# Shaping a minibinder for a DUF402 protein

The target is a DUF402 domain-containing protein from Bacillota.

Target sequence: MKKRFANAVKEGINEYYIKRVEEKYFNGYICLVKMKNVKKPWIVKDDELEDCILDENYEWLEIYPDNEKYAITAMFDDNNNLIEWYFDMIKTNGVENGVPYIYDLYLDLVIKSNGKEVVLDEDELKEALNNRDISKDDFNMAYKTMKKIQDKYRNNLGELIELTNKLYKEL

Starting minibinder: MSRKELIREMNEMMQELEEELEKHDDDEFVMEMEESIEEFRDDMIEEMNKKDASLKKLERKLRNFYREMMKAIEEERQ

Structure prediction before any mutation:
Amino acid sequence: MKKRFANAVKEGINEYYIKRVEEKYFNGYICLVKMKNVKKPWIVKDDELEDCILDENYEWLEIYPDNEKYAITAMFDDNNNLIEWYFDMIKTNGVENGVPYIYDLYLDLVIKSNGKEVVLDEDELKEALNNRDISKDDFNMAYKTMKKIQDKYRNNLGELIELTNKLYKEL
Amino acid sequence: MSRKELIREMNEMMQELEEELEKHDDDEFVMEMEESIEEFRDDMIEEMNKKDASLKKLERKLRNFYREMMKAIEEERQ
């Protein structure tokens, strides 16, 4: 398994800021990434999803909660409108030289700004299990974590919006 | 590898290729390379968005394309 650091691109590609947050509502790291020099929009398409998630001046607020089995990327367009959240299911997280990182379990839960849920990359997780890159326990934990996230926010999107807005203001 | 992360990686690599092409003074070569990059980008997006896509294979394809394009750019610039 490979560490994936916050703003996982070479220096100079994006503008970004990393901050440790220790508050009653949240403990962890955040990384606000502003996309620069993007010539053409980047669109994720699935049966239930067709969204531009990366274009000039789009922002990704990467959220790394302590002691959780997921990380969040809240995506904003160039008018600061929230597009959607990507929840990465993770085996574990850490910090190295002030930079948060994760060990990704491939499975993503997308929650759109209207509350619609889309599950992505299940085949990557299945392939990782078949290749023995992850354990059966890791595979099961990814789906268990995803269900916990769904149960928490499905009828309470306002809580996720509030968390996102508070963390955005910390920068 | 997820689709979100593959997009981030593709965006990074396309920016690096475009930056290197801006240094080149052969307009016909630059136009050919730009066309190749655009075709590759469109093909990658189409493949990535399929339900049965292997993102690991697509990442390898991306890295191979990037390496070959950078080599071609460096050789023509010399």
């Amino acid at each position: 398994m490979k560490k994936r650091f916050a703003n996982a691109v070479k220096e100079g590609i994006n503008e970004y800021y990393i901050k440790r947050v220790e508050e009653k509502y949240f403990n962890g790291y955040i990384c606000l990434v502003k996309m620069k020099n993007v010539k053409k929009p980047w669109i994720v398409k699935d049966d239930e999803l067709e969204d531009c998630i990366l274009d000039e001046n789009y922002e990704w607020l990467e959220i790394y909660p302590d002691n959780e089995k997921y990380a969040i990327t809240a995506m904003f367009d160039d008018n600061n409108n929230l597009i959607e959240w990507y929840f990465d299911m993770i085996k574990t997280n850490g910090v190295e030289n002030g930079v948060p990182y994760i060990y990704d379990l491939y499975l993503d839960l997308v929650i759109k700004s209207n509350g619609k849920e889309v599950v992505l990359d299940e085949d990557e997780l299945k392939e990782a299990l078949n290749n023995r890159d992850i354990s059966k326990d890791d595979f099961n934990m990814a789906y268990k974590t995803m269900k916990k996230i769904q149960d928490k926010y499905r009828n309470n999107l306002g809580e996720l919006i509030e968390l996102t807005n508070k963390l955005y203001k910390e920068l | 590898m997820s689709r979100k992360e593959l997009i981030r990686e593709m965006n990074e690599m396309m920016q690096e290729l475009e930056e290197e092409l801006e240094k080149h003074d052969d307009d016909e070569f630059v136009m050919e390379m730009e066309e190749s990059i655009e075709e590759f980008r469109d093909d990658m997006i189409e493949e990535m968005n399929k339900k049965d896509a292997s993102l690991k294979k697509l990442e390898r394809k991306l890295r191979n394309f990037y390496r070959e394009m950078m080599k071609a750019i460096e050789e023509e610039r010399q």

All structures and effects described here come from computer prediction, and none has been confirmed by experiment.

## The edges of the interface

The first step, I45N/L55H, is computed to be favorable, and the pair enters the baseline. In the binder's second helix, I45 only rests against target W42. Asparagine keeps that contact and adds a hydrogen bond to the backbone of target I43, plausibly a good match for the polar edge of a strand. In the third helix, H55 gives up leucine's contacts with target E124 and hydrogen-bonds to D121. Either substitution could account for the gain.

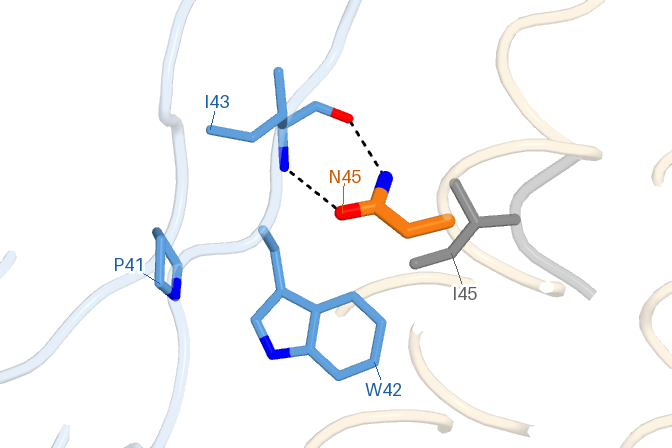
I45N beside target P41, W42 and I43, with the old side chain in gray, the new one in orange and target residues in blue. In every panel, a dashed line is a polar contact in that particular model; the text follows the consensus of the predictions, so the two can differ.

K4R/R41K is predicted to be very harmful and is dropped. In the first helix, arginine at position 4 keeps lysine's contacts with target W60, T73, M75 and Y86, and its salt bridge to D88. In the second, K41 still lies against target K40 and W42 but loses a hydrogen bond to the K40 backbone. These small differences do not readily explain so large a setback.

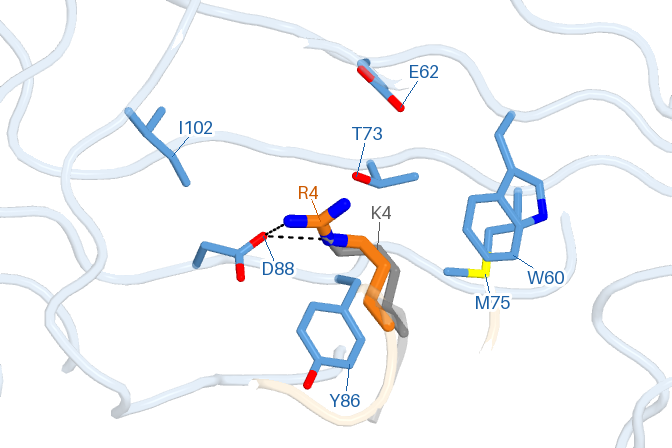
K4R among target W60, T73, M75, Y86 and D88.

S2H/N49W also proves strongly unfavorable in the computation. Near the binder's N-terminus, H2 leaves target Y86 for Y106 and a hydrogen bond with E124. In the second helix, N49 hydrogen-bonds to the backbone of target I43 and K45, whereas tryptophan lies along V44, K45 and D46 without those bonds. Losing them may be the cost, though neighboring binder R3 also loses its hold on target V44 and Y86.

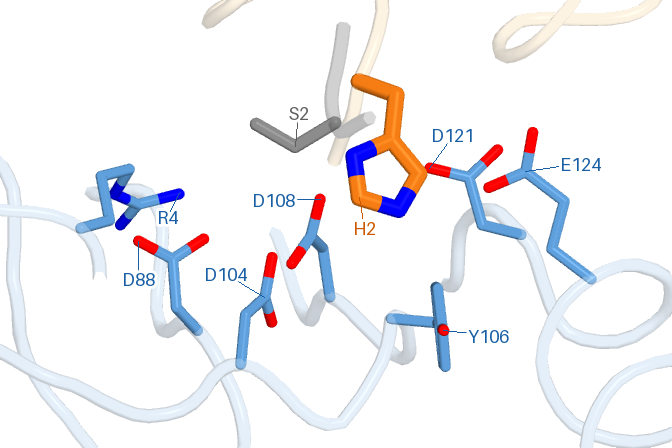
S2H near target Y106, D121 and E124.

## Helix 1 along the target's sheet

K4I/R8W is predicted to be harmless but brings no gain, so the baseline stands. I4 keeps the contacts with target W60, T73, M75 and Y86 while giving up the D88 salt bridge. W8 loses arginine's salt bridge to target E62, stays on W60 and reaches N7, K10, V33 and M35. The added nonpolar contact may offset the lost charge pairs.

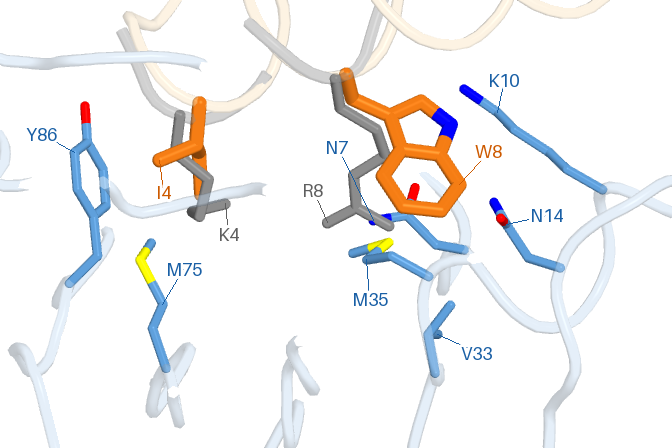
R8W and K4I with target N7, K10, V33, M35, M75 and Y86.

With N11D/E12Y, the computed effect is neutral, and neither substitution is kept. Aspartate at binder position 11 preserves the hydrogen bond to target W42 and trades contact with L54 for V38. Y12 loses glutamate's bond to the target K10 backbone and leans against K10 and I13. The W42 bond, it seems, can come from either an amide or a carboxylate.

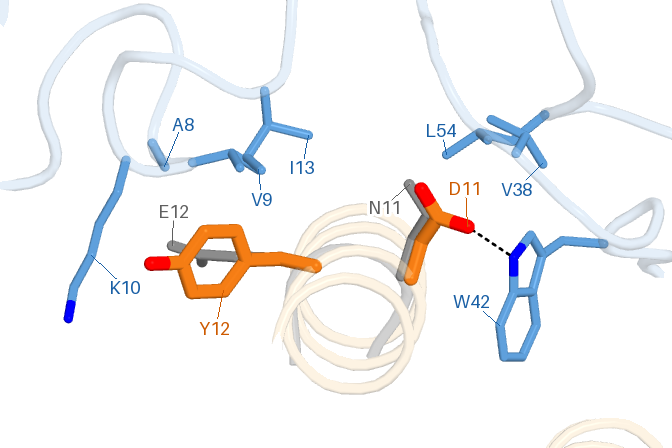
N11D and E12Y near target K10, I13, V38, W42 and L54.

R8E/K56R is likewise predicted to be harmless, leaving the baseline unchanged. E8 still touches target W60, but now places a negative charge near E62, its former salt bridge partner. In the third helix, R56 repeats lysine's bonds to target E124 and E127. That a charge reversal is tolerated suggests the E62 pairing contributes little.

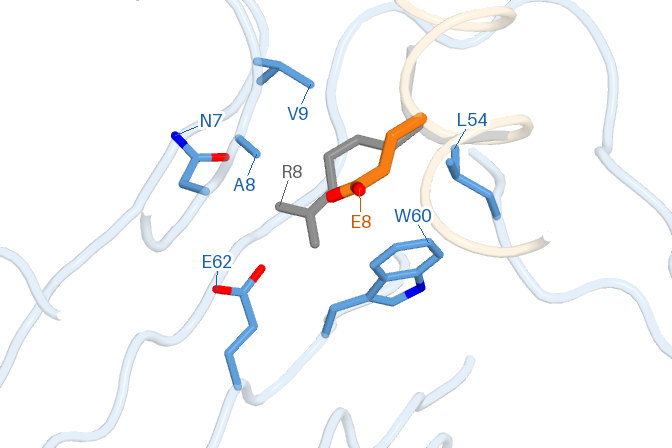
R8E beside target W60 and E62.

The model finds N11Q/R41K unfavorable, and it is set aside. The longer Q11 keeps the hydrogen bond to target W42 and reaches V38 and the N37 backbone, leaving L54. K41 stays against target K40 and W42 but makes none of arginine's bonds to the K40 and P41 backbone. R41K has now appeared in two losing steps, which makes it a suspect, although it has not been tested alone.

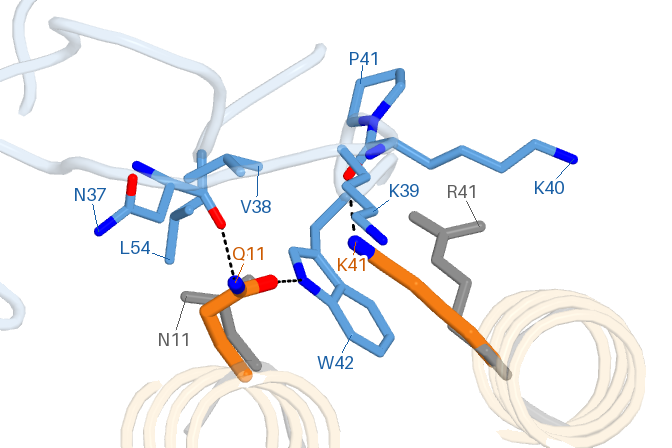
R41K and N11Q around target N37, V38, K40, P41 and W42.

## Around the target's W42 to D46 stretch

I7Y/H55S is predicted to be severely harmful. In the baseline, binder I7 nestles among target W42, I53 and L54, and H55 bonds to D121. After the change, the model cannot place the binder reliably, so there are no new contacts to compare. Tyrosine may be too large and polar for that hydrophobic spot, but the serine cannot be cleared.

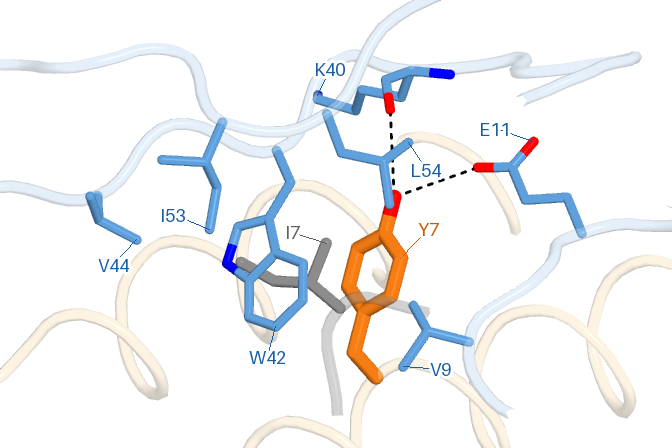
I7Y near target W42, V44, I53 and L54.

R3W/M14I is computed to be unfavorable. Binder R3 forms a salt bridge with target D46, makes a backbone hydrogen bond with Y86 and lies against V44, Y86 and L120. Tryptophan gives all this up and merely grazes D121. Since I14 touches target W42 just as methionine does, the loss of the long, charged side chain at position 3 is the likelier cause.

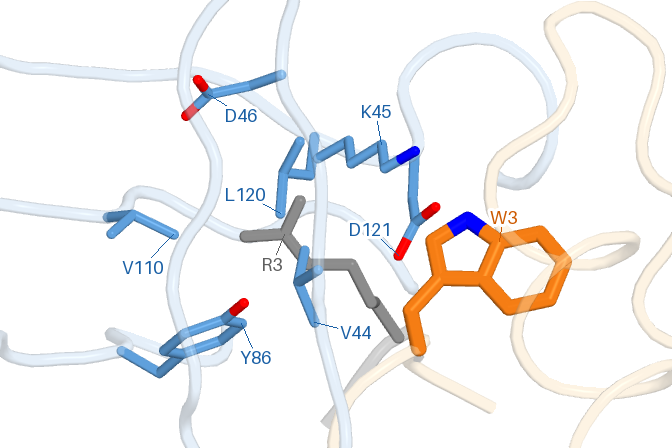
R3W near target V44, D46, Y86, L120 and D121.

For E5Y/N49W, the prediction is strongly unfavorable. Binder E5 has little contact with the target, while tyrosine reaches R4, I102 and D104 and hydrogen-bonds to D88. Yet W49, though it covers target I43, V44 and K45, again lacks asparagine's backbone hydrogen bonds. More contact surface apparently does not make up for them.

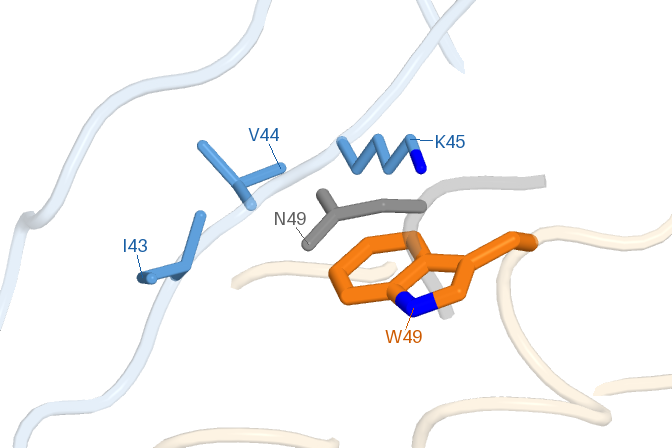
N49W alongside target I43, V44 and K45.

E16R/N49Q is also predicted to be very harmful. In the first helix, E16 forms a salt bridge with target K10, and arginine, now matching that lysine's charge, finds no stable partner. Q49 keeps the bond to the target K45 backbone but loses the one to I43, along with the snug contact with V44 and K45. Even one extra methylene may spoil the fit, though the lost salt bridge could matter too.

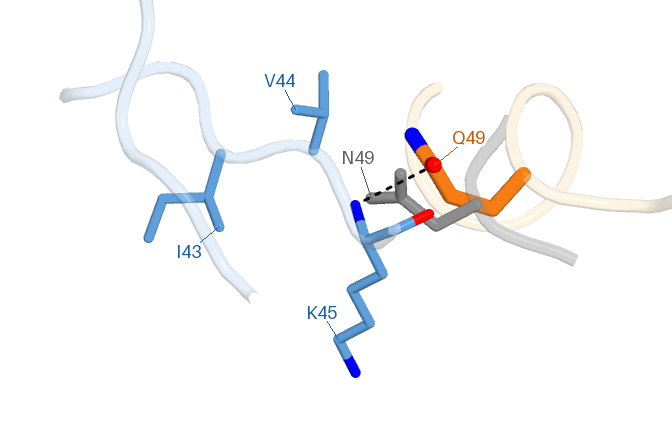
N49Q alongside target I43, V44 and K45.

## The W60 patch and the residues flanking W42

K4I/R8L is computed to be neutral and is not adopted. I4 touches target W60 and Y86, here without T73 or M75, and L8 keeps arginine's contacts with target V9 and W60. The salt bridges to D88 and E62 both disappear at no evident cost, which suggests that this patch mainly rewards the nonpolar parts of the side chains.

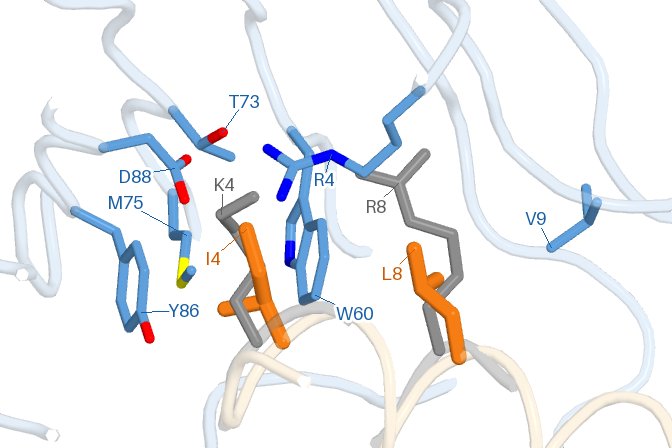
K4I and R8L with target V9, W60, Y86 and D88.

K4I/R41Q leaves the baseline in place too, as it is predicted to be harmless. I4 retains lysine's nonpolar contacts and adds a backbone hydrogen bond with target Y86. Q41 stays against target K40 and W42 and keeps the bond to the K40 backbone, losing the one to P41. It also removes a positive charge from beside K40, so binder position 41 does not appear to need one.

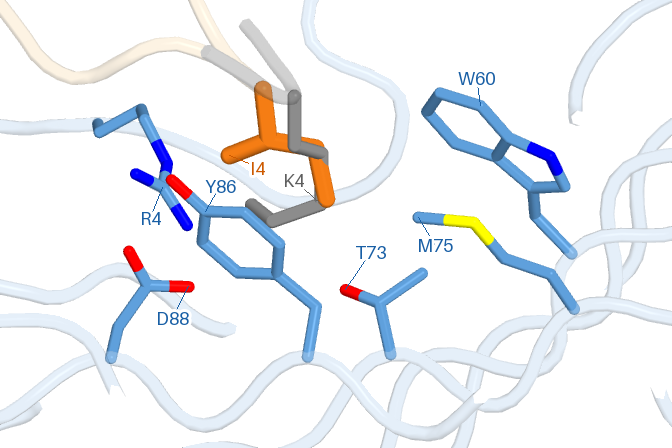
K4I among target W60, T73, M75, Y86 and D88.

R8A/N49L is computed to be highly unfavorable. A8 keeps only the contact with target W60. L49 is close to asparagine in size, but its side chain cannot hydrogen-bond, and it touches only target V44. Position 8 has tolerated several replacements while every step altering N49 has fared badly, so leucine is the likelier culprit, although alanine may also be too small.

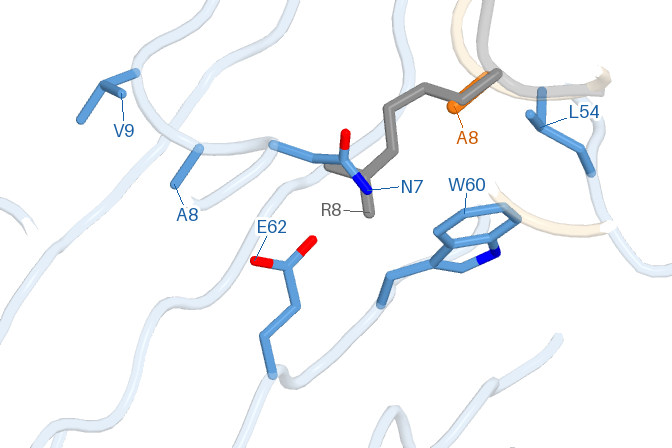
R8A near target V9, W60 and E62.

R8F/R41H is predicted to be helpful, and both substitutions join the baseline. F8 gives up the salt bridge to target E62 and spreads across N7, K10, V33, M35 and W60. H41 keeps the contacts with target K40 and W42 and the bond to the P41 backbone, without arginine's full charge next to K40. Aromatic contact and reduced repulsion could both contribute. Tryptophan at position 8 reaches the same residues in a neutral step, so those contacts alone do not explain the gain.

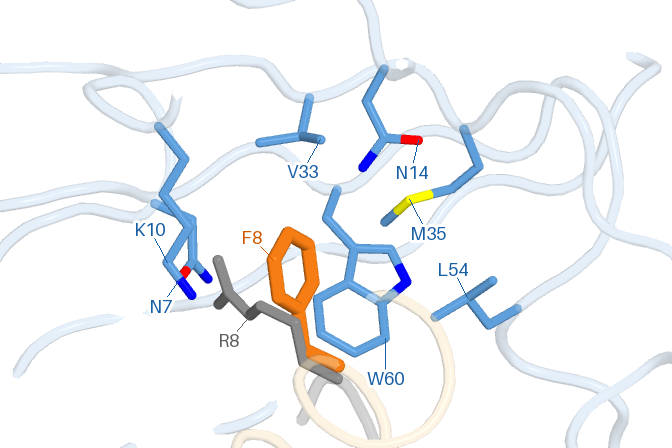
R8F among target N7, K10, V33, M35 and W60.

Against this new baseline, N11Q/E19L is computed to be neutral and is not carried forward. Q11 holds on to target L54 and the W42 hydrogen bond, and adds V38 and the N37 backbone. Further along the first helix, L19 only brushes target I13, which glutamate rests against. Glutamine's acceptability here points further toward R41K as the problem in N11Q/R41K.

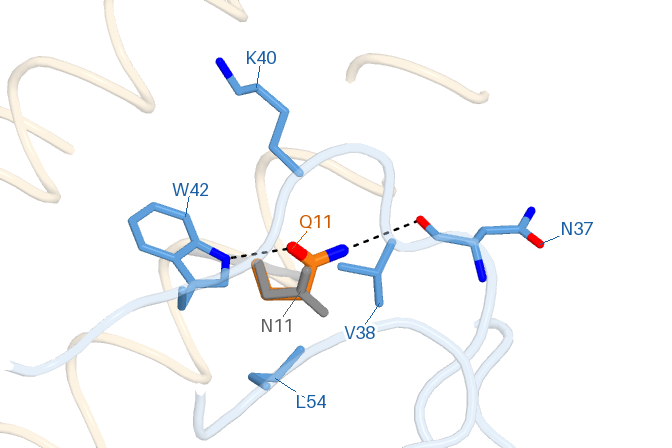
N11Q with target N37, V38, W42 and L54.

## What the target asks of a binder

The best design carries R8F/R41H/I45N/L55H. Its predicted interface is confident and far more favorable than that of the starting design.

Final minibinder: MSRKELIFEMNEMMQELEEELEKHDDDEFVMEMEESIEEFHDDMNEEMNKKDASHKKLERKLRNFYREMMKAIEEERQ

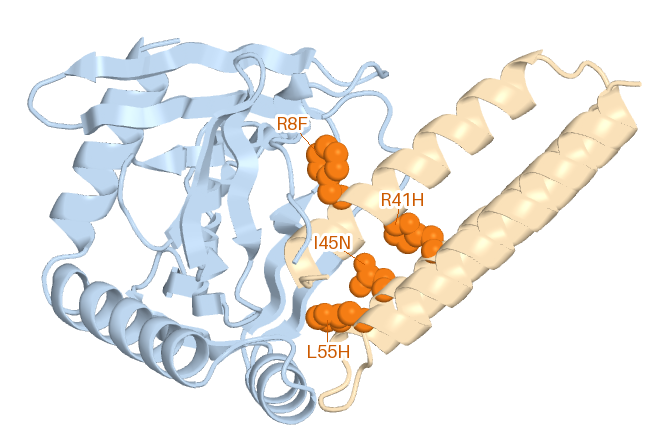
The whole final complex, with the target in pale blue, the binder in pale orange and side chains that differ from the start as orange spheres.

Because the substitutions come in pairs, preferences at single positions are inferences. Along the binder's first helix, the predictions favor arginine at 3 to pair with target D46, lysine or isoleucine at 4 against W60 and Y86, and isoleucine at 7 among W42, I53 and L54. Position 8 is permissive, with phenylalanine over target V33, M35 and W60 in the best design. Position 11 accepts asparagine, aspartate or glutamine, each hydrogen-bonding to target W42.

Along the second helix, the predictions favor polar side chains that bond to the target's backbone: histidine at 41 for P41, asparagine at 45 for I43 and, most consistently, asparagine at 49 for I43 and K45. Binder H55 arrives in a favorable step, but it has no steady target contact in the final model.

The predictions argue most strongly against replacing binder N49, whether with tryptophan, leucine or glutamine. They also caution against lysine at 41, tryptophan at 3 and tyrosine at 7, and leave K4R and E16R under suspicion. On this target, preserving well-placed backbone hydrogen bonds appears to count for more than adding bulk or keeping every salt bridge.